User: The target is the bacterial damage-inducible protein DinB.

Target sequence: MSDPAIPLEEFDQEMDSTRRLLERVPSEKGPWKPHEKSFPLGHLAQLVSWMPGWIASTLRETELDFEKTDVEYSFEPTETLLEIMEKGARESRRALQEVTGQELDVEWTLRSGDFVMYSAPRRVAARGHLNHLIHHRGQLTVYLRLLDVPLPPIYGPTADER

Starting nanobody sequence: EVQLVESGGGLVQPGGSLRLSCAASGRWDEFNIFGWFRQAPGKGRELVASINMVRDPTYYPDSVEGRFTISRDNAKRMVYLQMNSLRAEDTAVYYCAALQLVFGSSIEAYWGQGTQVTVSS

Structure prediction before any mutation:
Amino acid sequence: MSDPAIPLEEFDQEMDSTRRLLERVPSEKGPWKPHEKSFPLGHLAQLVSWMPGWIASTLRETELDFEKTDVEYSFEPTETLLEIMEKGARESRRALQEVTGQELDVEWTLRSGDFVMYSAPRRVAARGHLNHLIHHRGQLTVYLRLLDVPLPPIYGPTADER
Amino acid sequence: EVQLVESGGGLVQPGGSLRLSCAASGRWDEFNIFGWFRQAPGKGRELVASINMVRDPTYYPDSVEGRFTISRDNAKRMVYLQMNSLRAEDTAVYYCAALQLVFGSSIEAYWGQGTQVTVSS
């Protein structure tokens, strides 16, 4: 019997930490960048808001084809980013509850038309999406620090909060 | 500007081997994924190998798994395709391709001009 891709307790804890950080994003500063080659704050926050839902998509679809999507970055209010994040988290939580071990062994593919960019069993891909979220969430804490926004605890206290 | 130039194609007997090379100029450090594709006459273009430039995960379709190996040399800005146990159905023009993933949804693909591989008795 295969272990779950992401234990629900871990998922819930990571979503709670993500929510606490996203709610601090000063969306009026969306266009700000720490460097000319960096994402604007608003686009990084938007990416973080989208990523919880990628787990559901991976568990319910067999592929994502960038040539069939029309995702564009935009500058959205923090309230909107939270709504997106919460919706994706609910969908992914349900998918994690419902998925079987056999379904977790199904191959998932990221492609751009004919070009396969990544392919792995769903259990690996779904874990990868959570890891990616955590990575970008870490970037977001640095952005907020540079803008003098107080940071909530993530895995422990910050200089601002215990 | 980006240029991808394939070499190493030719005529080979069934069961033989060939090594294709792809020389990349311009923007090597910006490419996220390289791939080899092939197109036989009258058929669609088919991916036969890809390599992610971060940590080197590779992908092969079932038709070539175990026979083809993609690799890279960053210092020489080269990508290779080692083709072993060649069969007549491997006869095709082989193309090197690269993808640049820009933050977000922008994806740009770059293609070489191709090199002919013929597997014939």

Expert: All structures and binding changes here are computed predictions, not measurements.

User: Numbering each chain sequentially, the first round is L99I in the binder's CDR3, where leucine rests against target F115 and M117. What happens?

Expert: The predicted effect is strongly negative, so the starting design stays the parent, the best so far. The variant has no reliable pose. Isoleucine branches closer to the backbone, which may make it an awkward fit here.

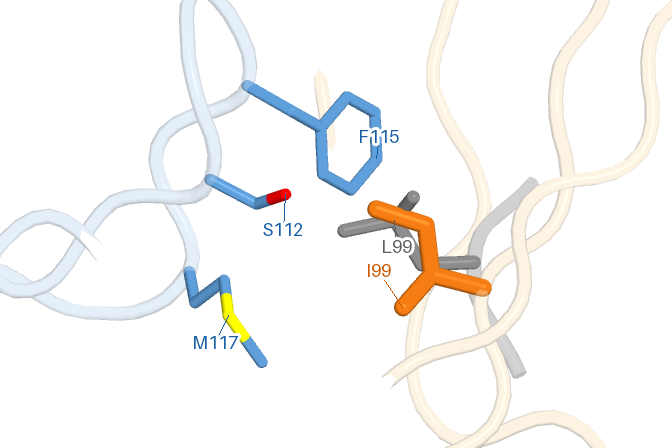
L99I is shown with target S112, F115 and M117, with the old side chain gray, the new one orange and target residues blue. Dashes in these pictures mark polar contacts in a single prediction; only those that persist from model to model count as bonds in the text.

User: What about S105H, at a CDR3 serine with no lasting target contact?

Expert: It is predicted to be neutral and is not kept. Histidine finds no steady partner either, which probably explains the result.

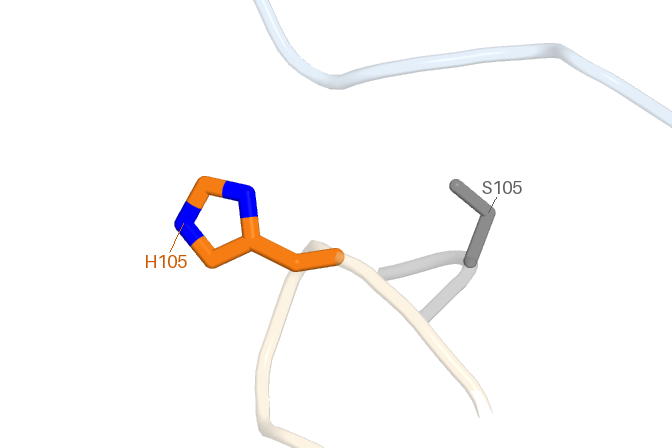
S105H is shown with the old binder laid onto the new pose and no target residue near enough to draw.

User: This round combines F34L and G35I in CDR1 with S105L. Binder F34 and G35 only graze target F115, and S105 has no regular partner.

Expert: The variant is far inferior by the score, and the parent stands. No dependable complex emerges. A side chain at position 35 may crowd the surface that receives target F115, but the three replacements cannot be judged separately.

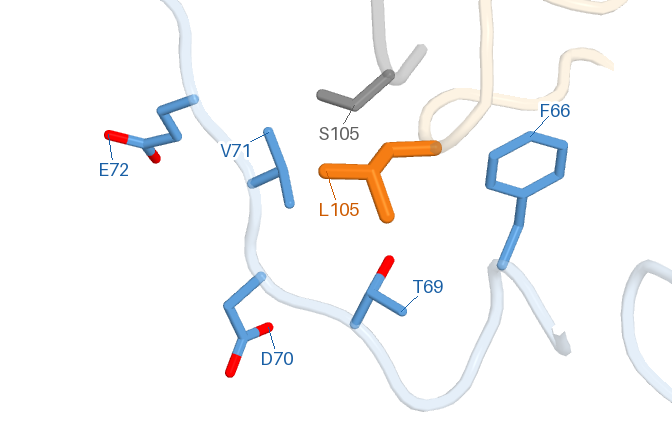
S105L is overlaid on the parent's pose near target F66, T69, V71 and E72.

User: How do V54N, L101I and G104E fare? V54 in CDR2 has no steady contact, while in CDR3, L101 lies against target M117 and G104 brushes target F39 and Y73.

Expert: Predicted affinity is higher, and all three pass into the new parent. N54 remains unengaged, and I101 keeps the M117 contact. E104 packs against target F39, H43 and Y73 and hydrogen-bonds to H43. The glutamate's reach and ability to accept hydrogen bonds may help, though this round does not isolate it.

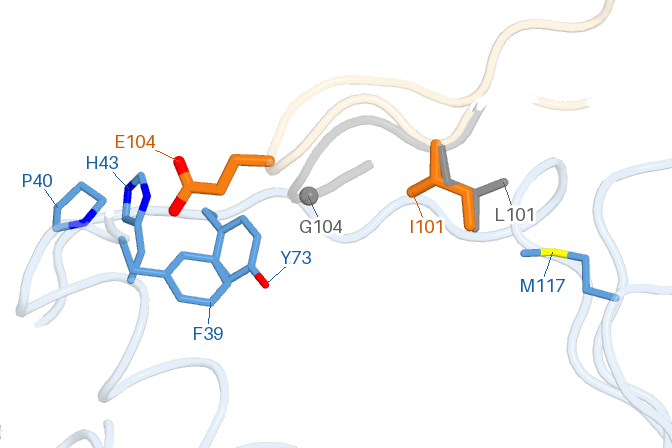
G104E and L101I appear with target F39, H43, Y73 and M117, with the old binder laid onto the new pose.

User: What does L99I do on this parent, where the leucine still meets target F115 and M117?

Expert: It underperforms badly in silico and is dropped. The binder cannot be placed with confidence, suggesting that this parent is also sensitive to side-chain shape at 99.

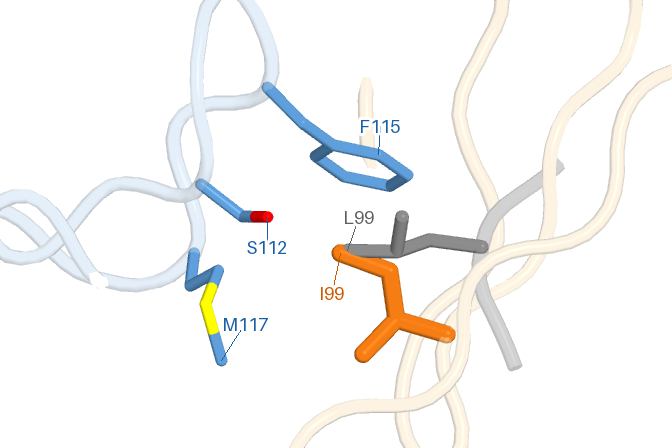
L99I is shown beside target S112, F115 and M117.

User: Consider S50L, F103G and I107Y. S50 in CDR2 hydrogen-bonds to the backbone of target V116. In CDR3, F103 touches target S38 and F39, and I107 touches target F66 and S112.

Expert: The combination is predicted to be highly deleterious, leaving the parent unchanged. There is no trustworthy pose to inspect. Leucine cannot supply serine's side-chain hydrogen bond, and tyrosine may be too bulky at 107, but any of the three could contribute.

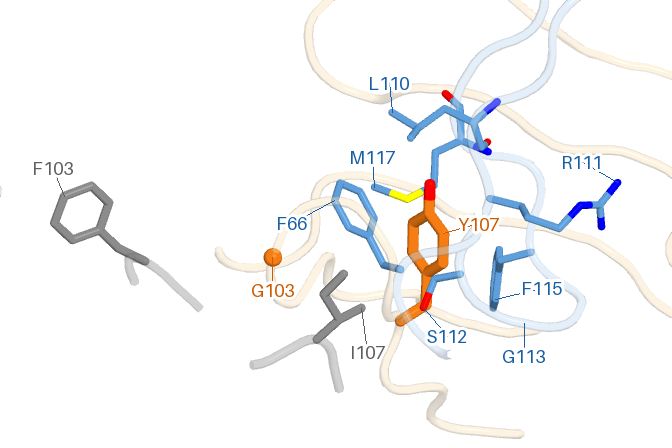
I107Y and F103G are overlaid on the parent's pose, with target F66, S112, F115 and M117.

User: And A97I with A98I in CDR3? A97 sits against target F115, which A98 only skims.

Expert: Predicted affinity is lower, so both alanines stay. I97 still meets F115, while I98 has no steady contact. Binder L47 and S50 gain contact with F115, but CDR3 loses packing against target S38, H43 and S112. Extra bulk at the loop's base may shift the rest of it.

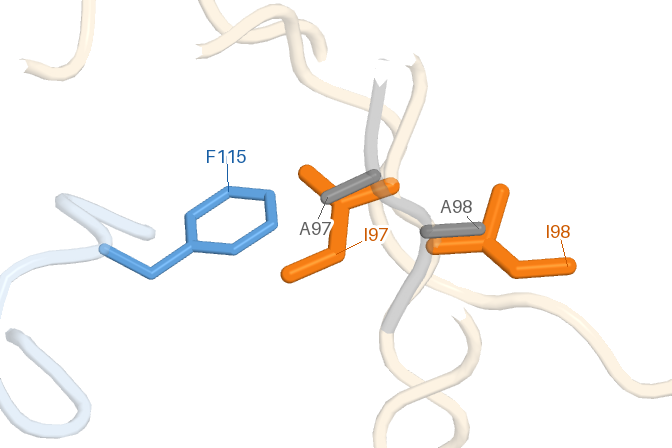
A97I and A98I are shown with target F115.

User: What comes of S105I, where the serine still lacks a steady partner?

Expert: It outperforms the parent in silico and is carried forward. I105 nestles against target W50, F66, V71 and Y73. This largely nonpolar patch plausibly suits isoleucine better than serine or histidine, although histidine is seen only on an earlier parent. Binder F103 also gains packing and a backbone hydrogen bond with target Y73, and E104 leaves target F39 and H43 for target L47.

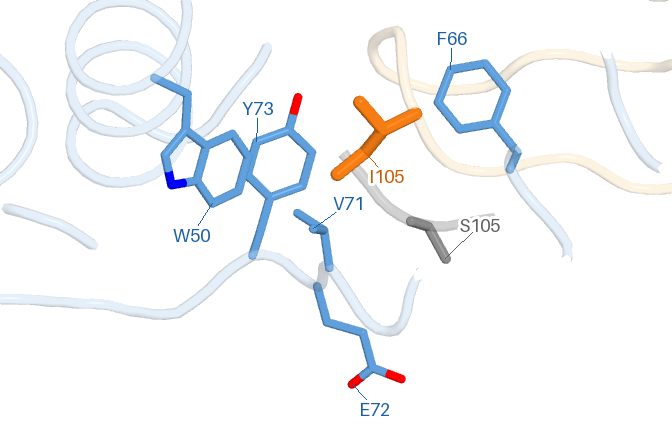
S105I appears with target W50, F66, V71 and Y73, with the old binder laid onto the new pose.

User: Next come G35I, A97L and L99N. Binder G35 grazes target F115, A97 packs against it, and L99 contacts both F115 and M117.

Expert: The predicted effect is sharply negative, and none is retained. The variant has no convincing pose. Crowding around target F115 and placing a polar amide against nonpolar side chains are both possible causes.

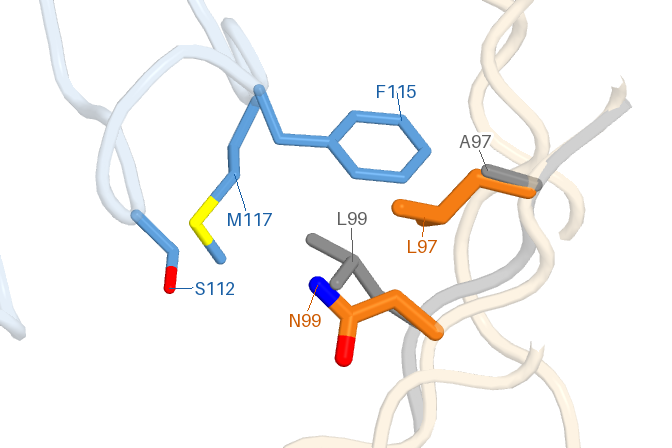
L99N and A97L are overlaid on the parent's pose beside target S112, F115 and M117.

User: What about I33W with E104H? I33 in CDR1 touches target F115 and M117. E104 now lies against target L47 and H136 and hydrogen-bonds to target H132 and H136.

Expert: Predicted affinity is much lower, so the parent holds. No reliable binding arrangement appears. Tryptophan may overfill its space, or histidine may be a poor substitute for a carboxylate facing the target's histidines.

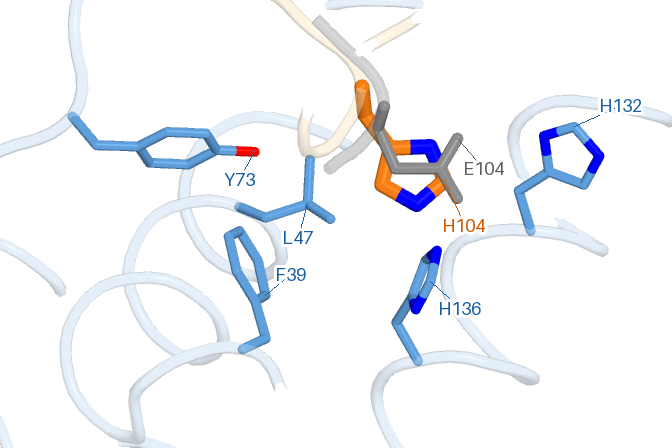
E104H is shown with target F39, L47, Y73, H132 and H136.

User: With I105 present, how does L99I fare? The leucine's partners remain target F115 and M117.

Expert: It is inferior by the score and is set aside. I99 keeps F115 but loses M117, while binder I105 trades target F66 for W54. Leucine's shape seems better at bridging F115 and M117 in this parent.

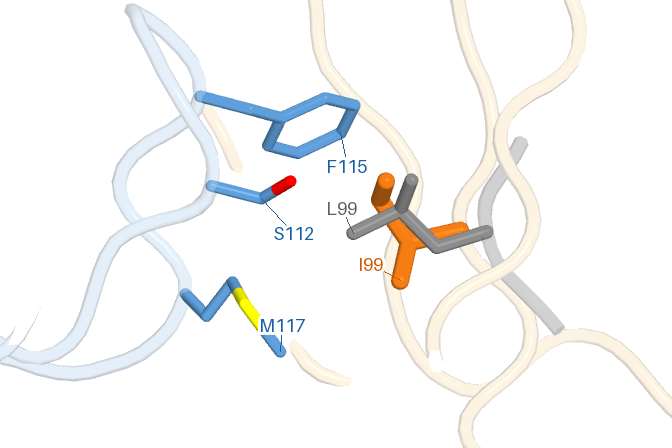
Target S112, F115 and M117 are drawn around L99I.

User: This round pairs I33V with F103G. I33 contacts target F115 and M117. F103 rests against target S38, F39 and Y73, and its backbone hydrogen-bonds to Y73.

Expert: The pair is predicted to be beneficial and makes the new parent. V33 retains both partners, and G103 keeps the backbone bond, which needs no side chain. Binder E104 regains target F39, while I105 gains target E72 and loses F66. Removing the ring may let the loop settle differently, but neither replacement can take the credit alone.

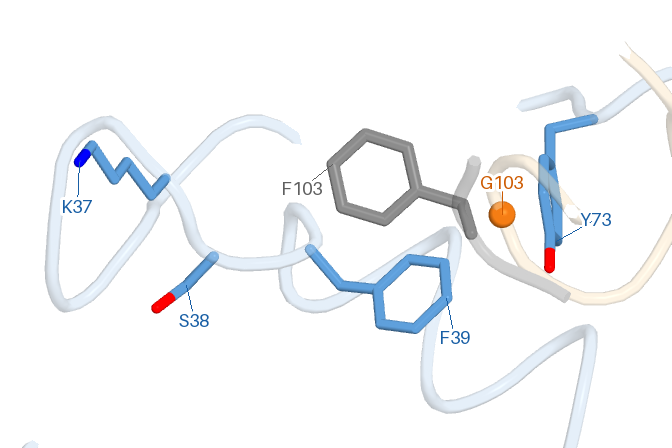
F103G is shown with target K37, S38, F39 and Y73.

User: What do F34Y, L99I and I107V do together? F34 skims target F115, L99 meets target F115 and M117, and I107 touches target F66, S112 and M117.

Expert: Predicted affinity is about the same, and the parent remains. Y34 still only skims F115, I99 holds both partners, and V107 keeps F66 and M117 without S112. Binder E104 loses target F39. Isoleucine at 99 is thus tolerated in this setting, perhaps because smaller neighbors such as V33 or V107 leave it room.

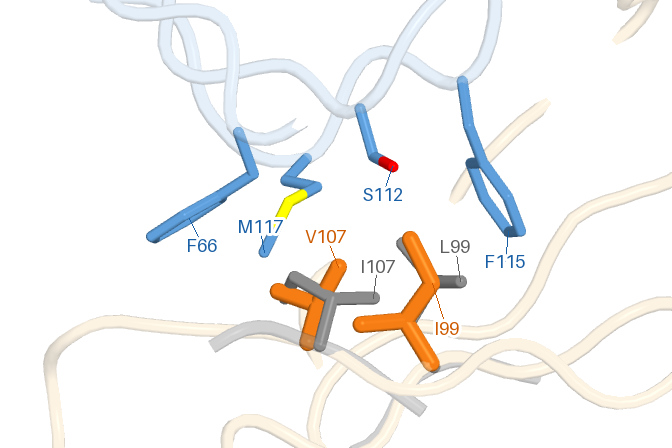
I107V and L99I appear with target F66, S112, F115 and M117.

User: And F31I, at a CDR1 position with no persistent target contact?

Expert: The predicted effect is neutral, so F31 stays. Isoleucine does not engage the target either, consistent with a position outside the interface.

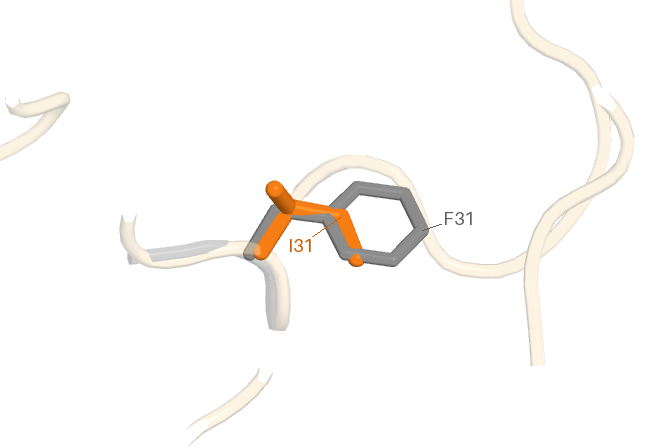
F31I is shown with no target residue close enough to draw.

User: Suppose L99I comes with I107Y. L99 lies against target F115 and M117, and I107 against target F66, S112 and M117.

Expert: That variant underperforms by a wide margin in silico and is discarded. I99 keeps both contacts. Y107 retains F66 and S112 and hydrogen-bonds to target E67 and S112, but loses M117. The contacts do not readily explain so large a drop, though a bulky ring near I99 may strain the packing.

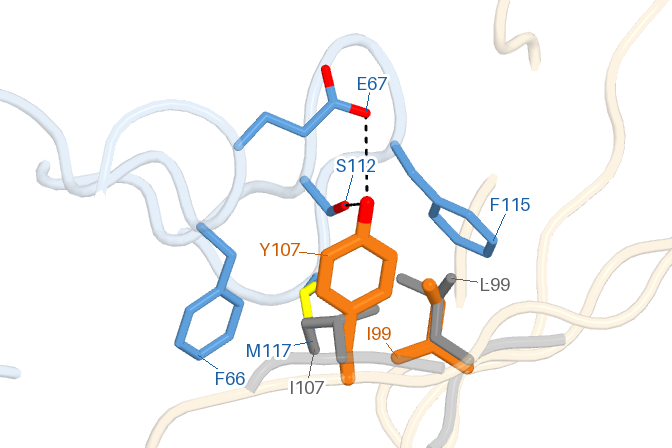
I107Y and L99I are shown with target F66, E67, S112, F115 and M117.

User: What happens with E104G? The glutamate packs against target F39, L47 and H136 and hydrogen-bonds to target H132 and H136.

Expert: It is predicted to be strongly deleterious, so E104 stays. Glycine loses those interactions and merely brushes target F66 and Y73. As a lone replacement, it supports the inference that glutamate anchors the loop at the histidines.

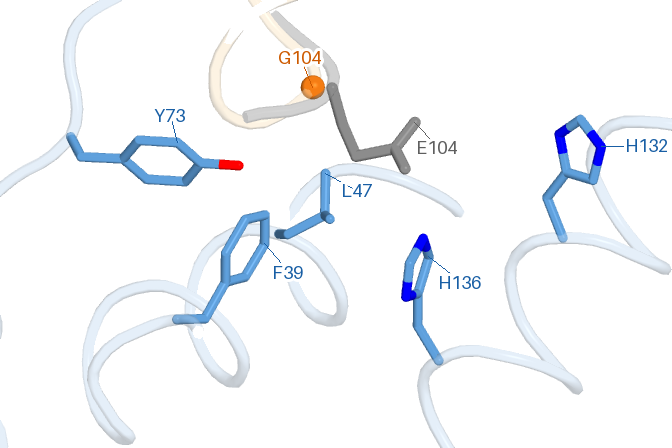
E104G appears with target F39, L47, Y73, H132 and H136.

User: How about N52V in CDR2, where asparagine hydrogen-bonds to the backbone of target M117?

Expert: By the score it is far inferior, and N52 is retained. V52 packs against target V116 and Y118, but its side chain cannot hydrogen-bond. Binder S50 also loses its bond to target V116, F37 loses target D114, and binder L47 moves from target V116 to D114. New contacts from binder N32 to target M117 and N54 to target Y118 apparently cannot compensate. The lost bonds probably align CDR2 with this target strand.

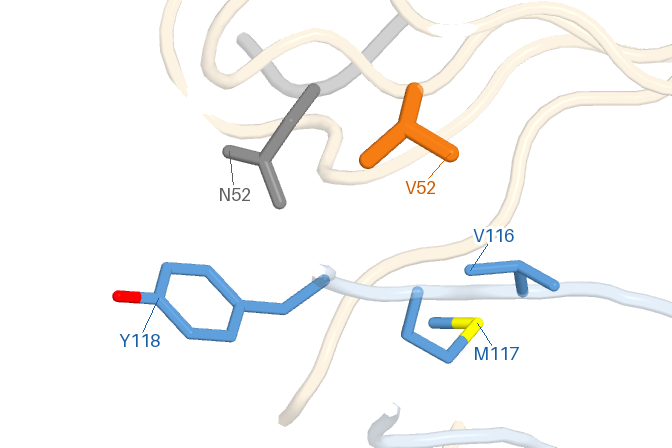
N52V is shown with target V116, M117 and Y118.

User: What of V33D, G35R and S106T? V33 contacts target F115 and M117, G35 grazes F115, and S106 in CDR3 lightly touches target F66.

Expert: Predicted affinity is far lower, and the parent is kept. The variant yields no credible pose. Burying charges beside target F115 and M117 is a likely cost, although the individual effects are unresolved.

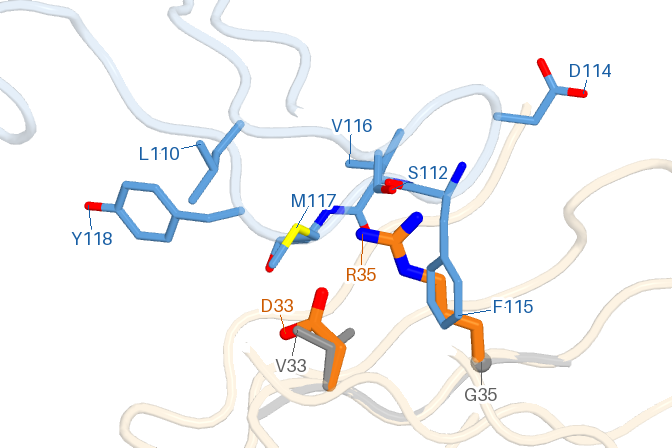
V33D and G35R are overlaid on the parent's pose near target D114, F115, V116 and M117.

User: Which design is best overall?

Expert: The design carrying I33V, V54N, L101I, F103G, G104E and S105I is far superior to the start by the score, and its interface is confidently predicted.

Final sequence: EVQLVESGGGLVQPGGSLRLSCAASGRWDEFNVFGWFRQAPGKGRELVASINMNRDPTYYPDSVEGRFTISRDNAKRMVYLQMNSLRAEDTAVYYCAALQIVGEISIEAYWGQGTQVTVSS

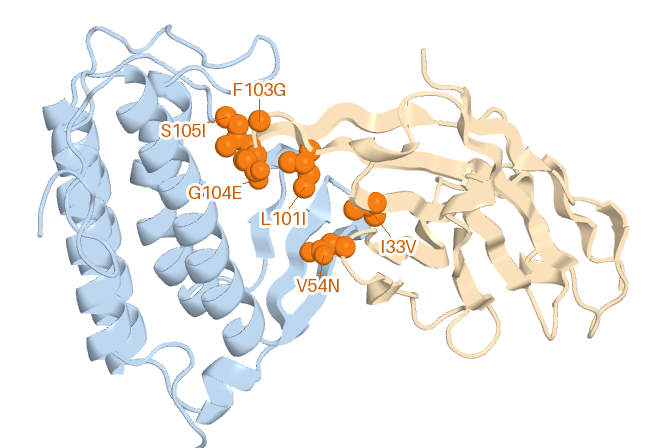
The whole final complex is shown with the target pale blue, the binder pale orange and side chains that differ from the start as orange spheres.

User: What does this target want from a binder?

Expert: The predictions favor a snug nonpolar surface around target F115 and M117, built from binder V33, F37, A97, L99 and I101, with I107 bridging to target F66. Leucine is the safest choice at 99, where isoleucine is tolerated in only one combination. Along the same target strand, binder L47 and Y59 cover V116, while the small polar side chains of S50 and N52 hydrogen-bond to the backbone.

In the middle of CDR3, they favor glutamate at 104 facing target H132 and H136, and a hydrophobic isoleucine at 105 against target W50, V71 and Y73. Position 103 can bond to Y73 through its backbone without needing a ring.

The predictions argue against removing the hydrogen-bonding side chains at binder positions 52 and 104. Less certainly, because those replacements come in groups, they also disfavor bulk or charge at 33 and 35, larger residues at 97 and 98, and tyrosine at 107.